# Editing a nanobody against D-alanine–poly(phosphoribitol) ligase subunit 2

Let's begin with the starting design, a nanobody of 123 residues that had no settled way of sitting on its target. That target was D-alanine–poly(phosphoribitol) ligase subunit 2 from Planctomycetia. Nothing here was measured at the bench: both the structures and the effects on binding were computed.

Here is the starting nanobody: QLQLVESGGGLVQAGGSLRLSCTASGFGFYMGWFRQGPGKEREFVASIHTLSGTTNYADSVKGRFTISRDNAKNTLYLQMNSLKSEDTAVYYCAASNRFRVDDVADPAEYNYWGKGTRVTVSS

And here is the target: MMIDSEPLPKLIKFIQNELMGNSSVTISQDDDLLGGGHIDSMGIMRLIAYLESEFGISVPPEDVTIENFESPRTIATYVQTALNQRS

Backbone model:
């Protein structure tokens, strides 16, 4: 049961508008946020705070890995998994 | 899978300098250098967080070694100055996929390892 809300569009909008500081910058769901230089250390902490606030999930430090956080798609998958586990 | 390839090892006289390089095939949150001398256990040398730039050094190398990274080339460096015979070791490049680690000096925090490059410091 995973049809509560769609996190990916919200994530892309947040990253473009808040972390990149310019809504005219576009990113795709598969862009390499970490290796591509799109997001810095402070940006990752701000993203975690957004995920917790916007989606009502907990992001433990051990979950902040390259596998989970390298692109908008992988972040959205992580969020959806965390949402499914809240029941 | 992240691959790490070290280079720049060799024979150098005590008091001399050497620069090691490590080319990475992908991203790691931490990159670091460890070393293993003859008959010794592997020990931490230096680390850098790739996003924040925060560095850490073992006490035995502080003031003599400098870790740095070229983001464009995805290459890690270790500048080793004032080399001593005690610095003789195989030097390993290592990387962690975790944004925060509990102890940057703990080899268990690092998921990826190179094969090493040998440094010999002669008197």
């Amino acid at each position: 049961m995973m049809i509560d809300s769609e996190p990916l569009p919200k994530l892309i909008k947040f990253i473009q508008n808040e972390l990149m500081g310019n809504s005219s910058v576009t990113i795709s769901q598969d862009d390499d946020l970490l290796g591509g230089g799109h997001i810095d250390s402070m940006g990752i902490m701000r993203l975690i705070a957004y995920l917790e606030s916007e989606f009502g999930i907990s992001v433990p430090p051990e979950d902040v890995t390259i596998e989970n956080f390298e692109s908008p798609r992988t972040i959205a998958t992580y969020v959806q998994t965390a949402l499914n586990q809240r029941s | 899978q992240l691959q790490l390839v070290e280079s720049g090892g060799g024979l150098v006289q005590a008091g001399g300098s050497l620069r090691l390089s490590c080319t990475a095939s992908g991203f790691g949150f931490y990159m670091g250098w460890f070393r293993q001398g003859p008959g010794k256990e592997r020990e931490f040398v230096a680390s850098i967080h790739t996003l924040s730039g925060t560095t850490n050094y073992a006490d035995s190398v502080k003031g003599r070694f400098t870790i740095s990274r070229d983001n464009a080339k995805n290459t890690l460096y270790l500048q080793m100055n004032s080399l001593k015979s005690e610095d003789t070791a195989v030097y390993y490049c290592a990387a962690s996929n975790r944004f925060r680690v509990d102890d940057v000096a703990d080899p268990a925090e690092y998921n990826y390892w190179g094969k090493g490059t040998r440094v010999t410091v002669s008197s």

Residues are numbered sequentially along each chain, without an antibody numbering scheme. Every edit was made in the binder, and each variant was compared with the parent sequence, meaning the best design up to that point.

## D103N

We start in CDR3, the nanobody's third binding loop, where D103N turned a charged aspartate into a neutral amide. With the binder's placement uncertain, D103 had no identifiable partner. When this edit went into the binder, predicted affinity for the target held about level. The variant could not be placed reliably either, and the edit was set aside.

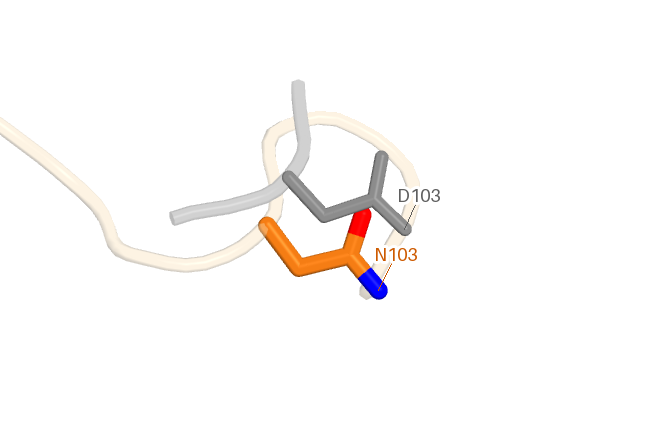
Binder edit D103N, with no target residue near enough to draw; in the close-ups, old side chains are gray, new ones orange and target residues blue. Here and below, any dashes link polar atoms that lie close in one sampled model; a bond that most other predictions lack is treated as absent in the text.

## F29V

In the first binding loop, CDR1, F29V traded an aromatic ring for a small branched side chain. What F29 touched was likewise unknown. The predicted effect on binding was negative. There was still no dependable pose, so contacts could not explain the loss, and the phenylalanine stayed.

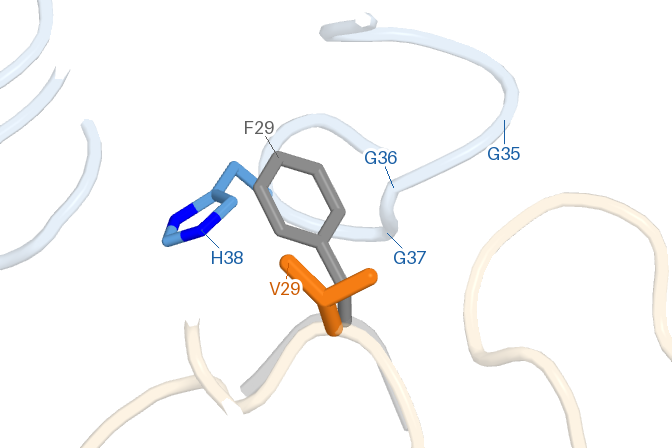
F29V, with the old binder laid onto the new pose, beside target G35, G36, G37 and H38.

## N97F

Back in CDR3, N97F put a large hydrophobic ring in place of a small polar asparagine with no assignable contacts. Under this edit, computed affinity for the target went down. The binder remained without a clear position, which left the reason open, and the edit was dropped.

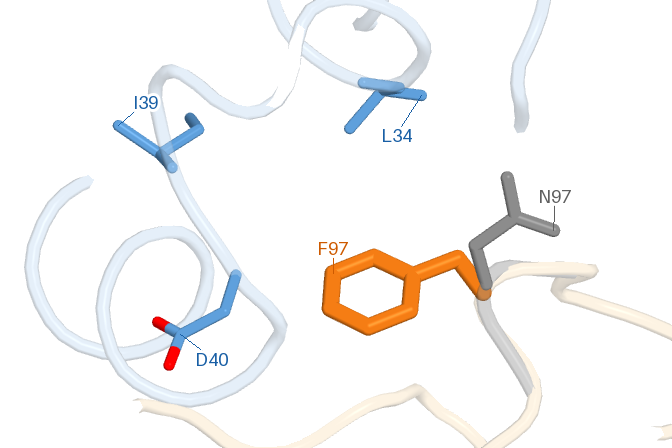
N97F, with the old binder laid onto the new pose, beside target L34, I39 and D40.

## A105E

Further along CDR3, A105E added length and negative charge where the alanine had no known partner. Binding was modelled for this edit, which neither helped nor hurt appreciably. The glutamate found no lasting contact with the target, and the starting design remained the parent sequence.

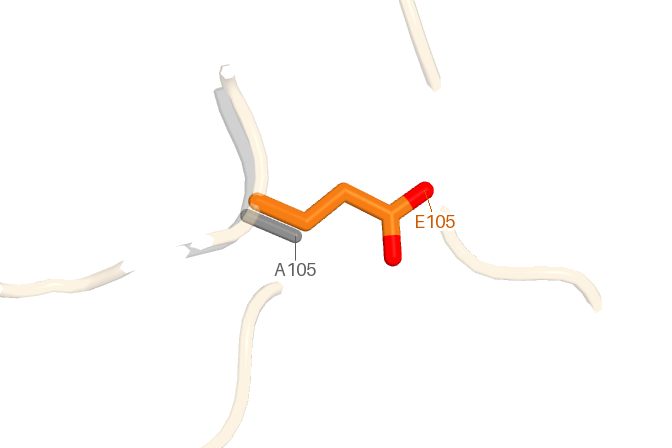
A105E, with no target residue close enough to be shown.

## G28A

Now consider a single added methyl group, G28A in CDR1. The glycine's position against the target had been uncertain. When alanine went into the binder, predicted affinity rose.

A28 only grazed target I66, so direct packing seems a thin explanation. Alanine allows fewer backbone conformations than glycine, and it may have steadied the loop in a useful shape. G28A was carried forward.

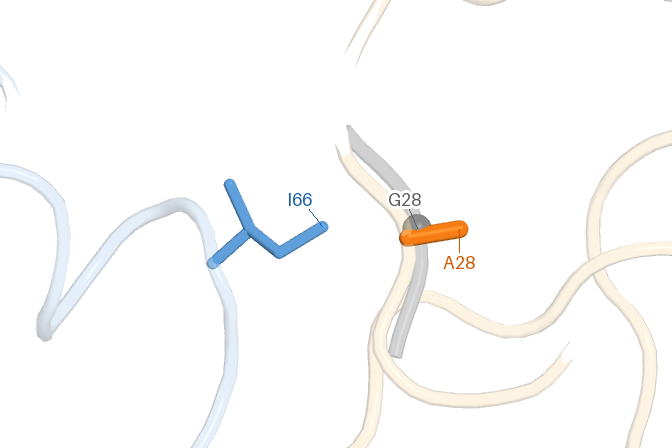
G28A beside target I66.

## R100F

In the new parent sequence, R100 in CDR3 just brushed target M45. R100F replaced its long, positively charged side chain with an aromatic ring. The predicted effect on binding was strongly positive.

F100 packed against target M45, I48, P61 and V64. Notice that these are all nonpolar. Such a patch offers a charged group little in return for shedding its water, whereas a phenyl ring can bury a broad hydrophobic surface there. That was the likely source of the gain, and R100F joined G28A in the parent sequence.

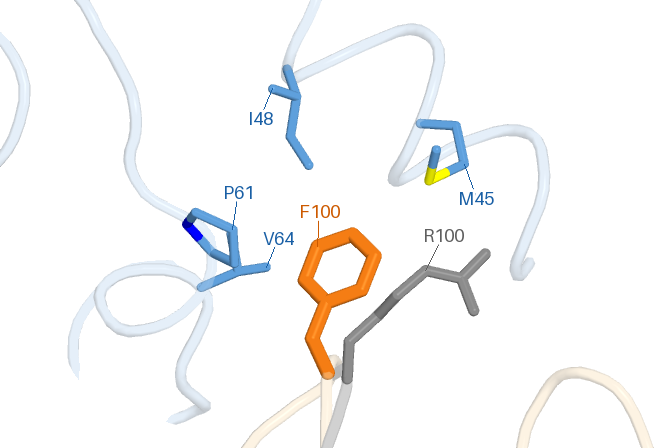
R100F with target M45, I48, P61 and V64.

## E109A

Late in CDR3, E109A trimmed away an acidic side chain that had no persistent contact with the target. Under this edit, predicted affinity went up.

The alanine had no such contact either, so the interface did not explain the gain. Removing a negative charge might have eased repulsion from a target that is acidic overall, although D103N had brought no benefit in the starting design. E109A was kept.

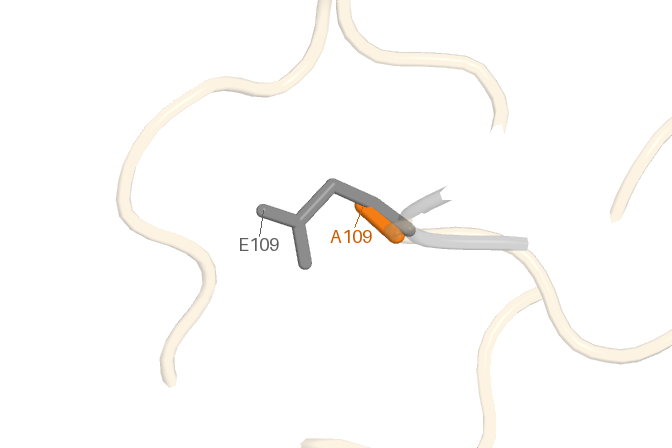
E109A, with no target residue within drawing distance.

## F100E

F100E placed a carboxylate where the binder's ring lay against target M45, I48, P61 and V64. Binding was computed for this edit, which hurt it badly.

E100 managed only a glancing contact with target P61. Both a positive and a negative side chain had now done much worse here than phenylalanine, which suggests that the patch called for nonpolar surface. The parent sequence kept F100.

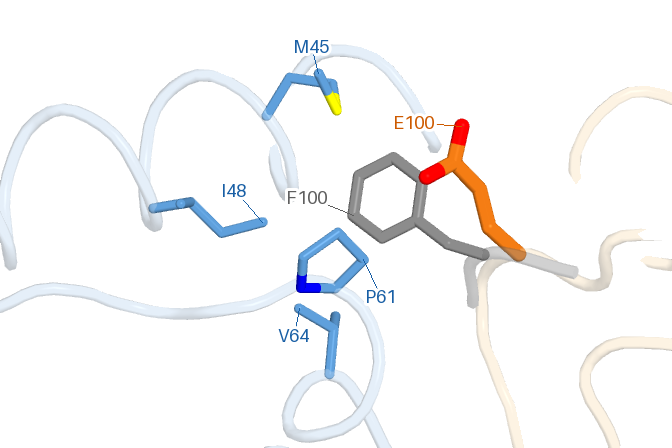
F100E with target M45, I48, P61 and V64.

## F29V in the edited parent sequence

F29V came up again, this time in a binder whose F29 rested on target L34, T65 and I66. When valine went in, predicted affinity fell sharply.

The variant no longer had a well-defined pose. Valine is hydrophobic too, but it was probably too short to cover the surface that the ring had spanned. The edit had now lost in both backgrounds, and F29 was retained.

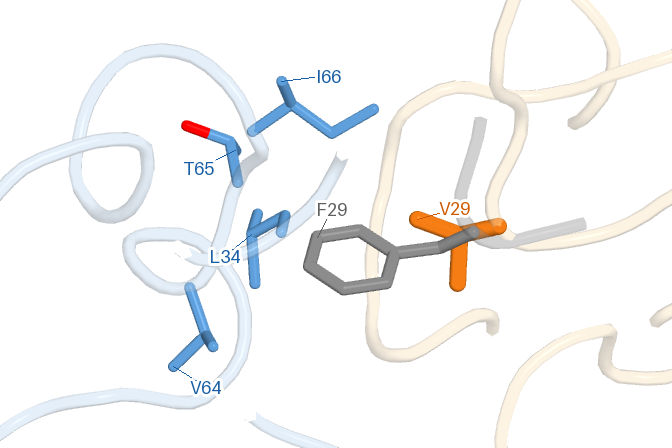
F29V with target L34, V64, T65 and I66.

## S52L

Let's move to the second binding loop, CDR2, where S52 lightly touched target S41. S52L made this small polar residue larger and hydrophobic. The modelled effect on binding was strongly negative.

The leucine did pack against target S41, but look at what happened elsewhere: binder F99 lost its packing on that same serine, and binder F100 lost its packing on target I48. The added bulk apparently gained a local contact by disturbing more valuable ones. The serine stayed.

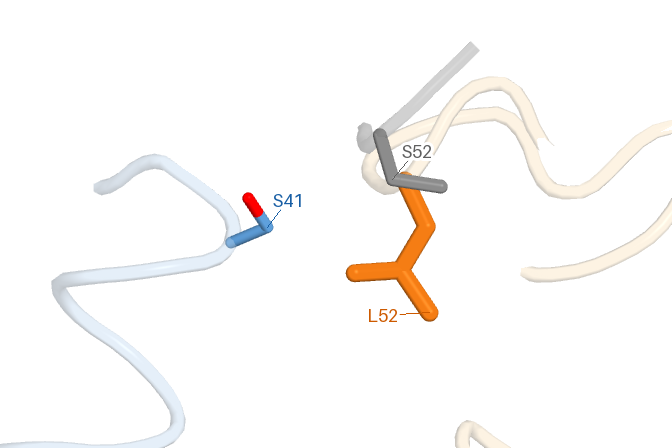
S52L beside target S41.

## F99R

Binder F99, in CDR3, lay against target S41, I44, M45 and V64, and its backbone formed a hydrogen bond with the backbone of V64. F99R exchanged the ring for a flexible, charged side chain. Under this edit, predicted affinity went down steeply.

The binder could no longer be placed with confidence. The likely reason was that arginine suited this largely hydrophobic surface poorly, and the edit was discarded.

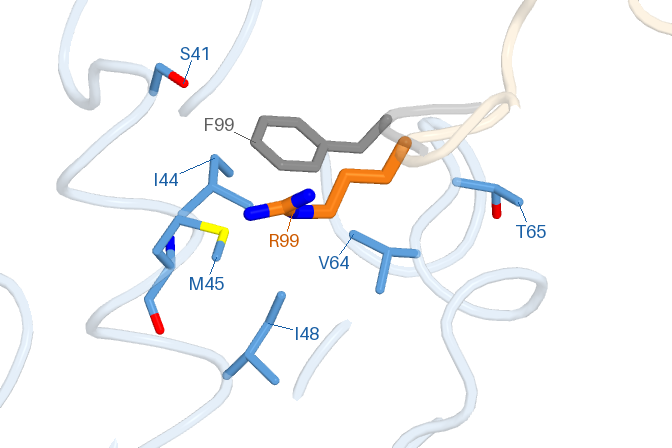
F99R, with the variant laid onto the earlier design's pose, among target S41, I44, M45, I48, V64 and T65.

## F99W

What about a larger aromatic at the same place? F99W put tryptophan where phenylalanine met target S41, I44, M45 and V64. Binding was modelled for this edit, which hurt it severely.

Yet W99 packed on the same residues and kept the backbone hydrogen bond to target V64, so the contacts alone did not account for the loss. Perhaps the larger ring fitted only with strain. F99 remained in the parent sequence.

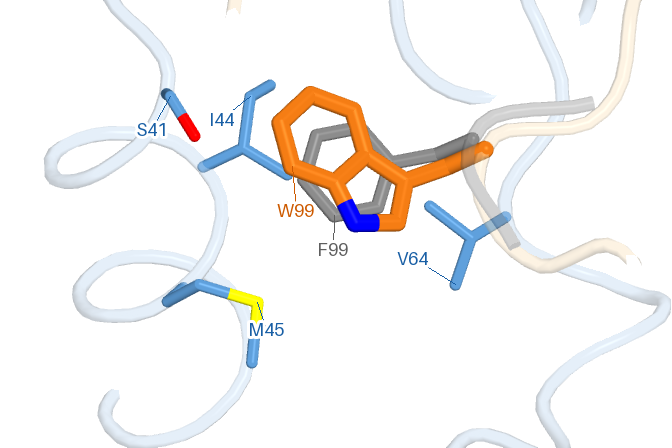
F99W with target S41, I44, M45 and V64.

## N97D

In the parent sequence, N97 made a backbone-to-backbone hydrogen bond with target I66, packed against I66 and E67, and also hydrogen-bonded to E67. N97D kept its shape while adding a negative charge. When aspartate went into the binder, predicted affinity roughly held.

D97 preserved the backbone bond and the packing with target I66, but lost the contacts with E67. We can infer that the I66 interactions mattered more. With no clear gain, the edit was not adopted.

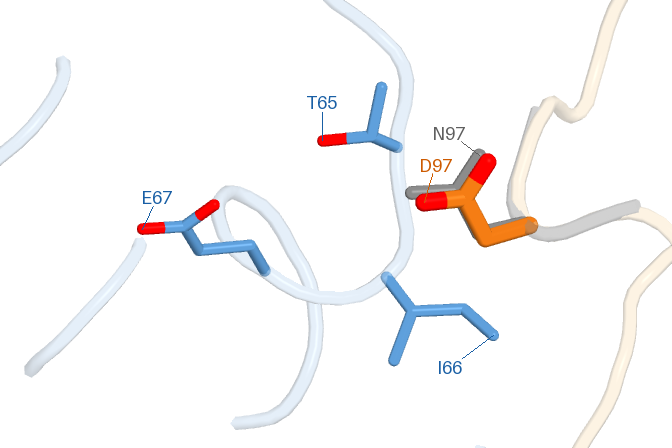
N97D with target T65, I66 and E67.

## N97W

N97W took the same asparagine, with its contacts to target I66 and E67, and substituted the largest side chain available. The predicted effect on binding was negative, and large.

No reliable pose remained. Alongside the tolerated aspartate and the earlier loss with phenylalanine, this suggested that position 97 needed a compact residue, perhaps so that the two backbones could approach each other. N97 stayed.

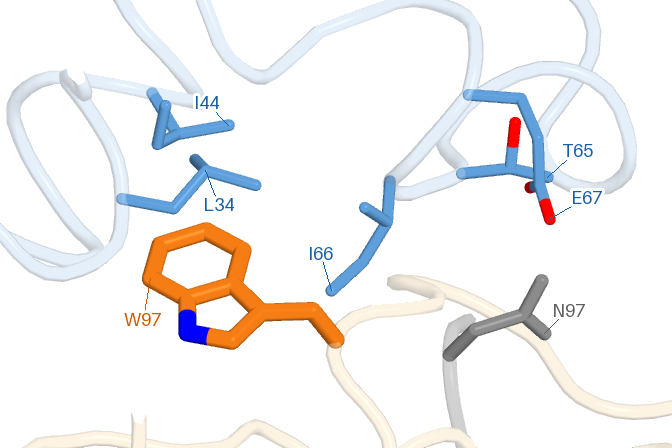
N97W with target L34, I44, T65, I66 and E67.

## Y112R

At the end of CDR3, Y112 made only slight contact with target E67. Y112R replaced the aromatic side chain with a positively charged one. Under this edit, computed affinity for the target went up.

You might expect a salt bridge to E67, but R112 formed no consistent contact with the target. Longer-range attraction to an acidic protein is one possibility, in keeping with E109A, though the contacts did not establish it. Y112R entered the parent sequence.

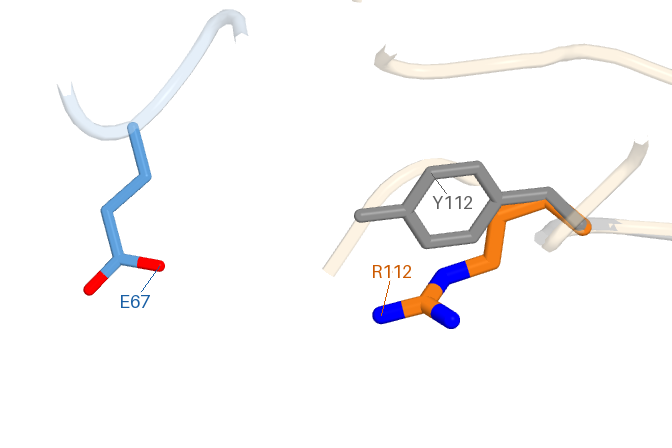
Y112R beside target E67.

## A28L

Returning to CDR1, A28L enlarged the alanine that skimmed target I66. Binding was computed for this edit, which hurt it greatly.

For all its extra carbon, leucine still only skimmed I66, leaving the loss unexplained by contacts. Alanine had outperformed both glycine and leucine, possibly because it restrained the loop without crowding the binder's neighbouring F27 and F29. A28 was retained.

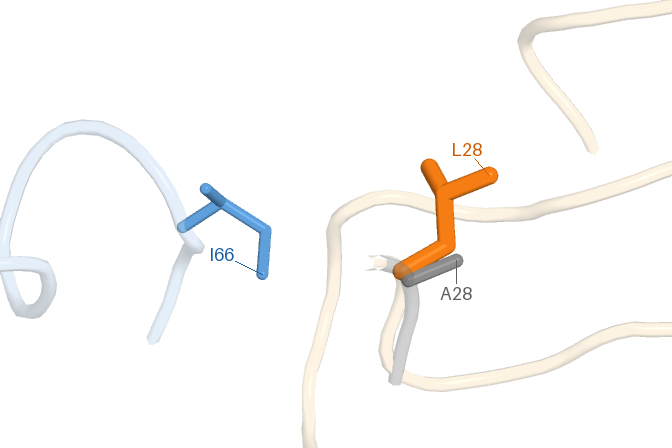
A28L beside target I66.

## F100M

F100M swapped the ring that packed against target M45, I48, P61 and V64 for a flexible side chain that was also hydrophobic. When methionine went into the binder, predicted affinity fell.

M100 kept no stable contact with the target. So hydrophobicity alone seemed insufficient here, and the flat, rigid shape of phenylalanine probably mattered too. The edit was not kept.

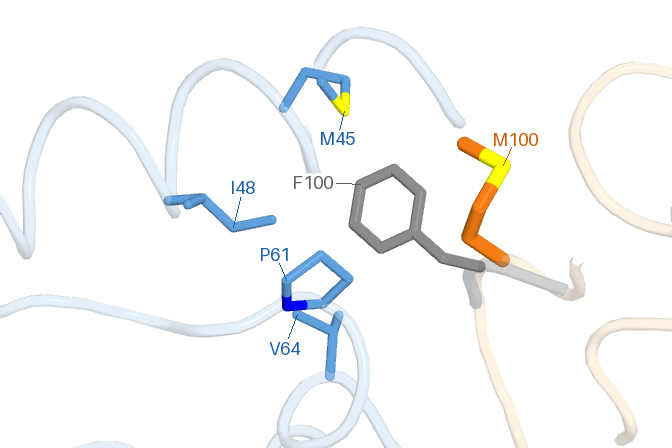
F100M with target M45, I48, P61 and V64.

## G28A, R100F, E109A and Y112R together

The best design overall carried these four edits. It was predicted to bind far better than the starting design, and its modelled interface was confidently defined.

Here is its sequence: QLQLVESGGGLVQAGGSLRLSCTASGFAFYMGWFRQGPGKEREFVASIHTLSGTTNYADSVKGRFTISRDNAKNTLYLQMNSLKSEDTAVYYCAASNRFFVDDVADPAAYNRWGKGTRVTVSS

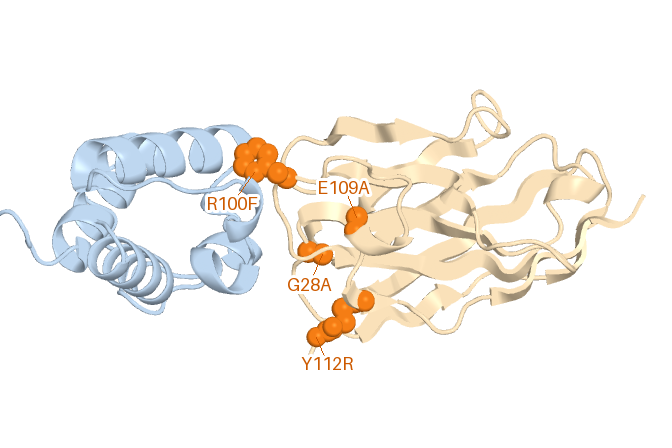
The whole final complex, with the target pale blue, the binder pale orange and the side chains that differ from the start as orange spheres.

So what did this target want from a binder? The predictions favored phenylalanines spread over a mostly hydrophobic site built from helices and loops. In CDR1, binder F27 covered target L34, G35 and I66, while binder F29 covered L34, T65 and I66. In CDR3, F99 lay on target S41, I44, M45 and V64, and F100 on target M45, I48, P61 and V64. Binder L51 added packing on target S41, although neither it nor F27 was tested by an edit. Backbone hydrogen bonds joined binder N97 to target I66 and binder F99 to target V64.

At binder positions 29, 99 and 100, the predictions preferred phenylalanine to every alternative tried. Around those rings they favored compact residues: alanine at 28, serine at 52, and asparagine or aspartate at 97. Outside the steady contacts, they favored alanine at 109 and arginine at 112, each of which shifted the binder's charge in the positive direction, though the reason for those gains remained uncertain. What they argued against was charge at 99 or 100, extra bulk at 28, 52 or 97, and treating another hydrophobic side chain as an equal substitute for a well-seated phenylalanine.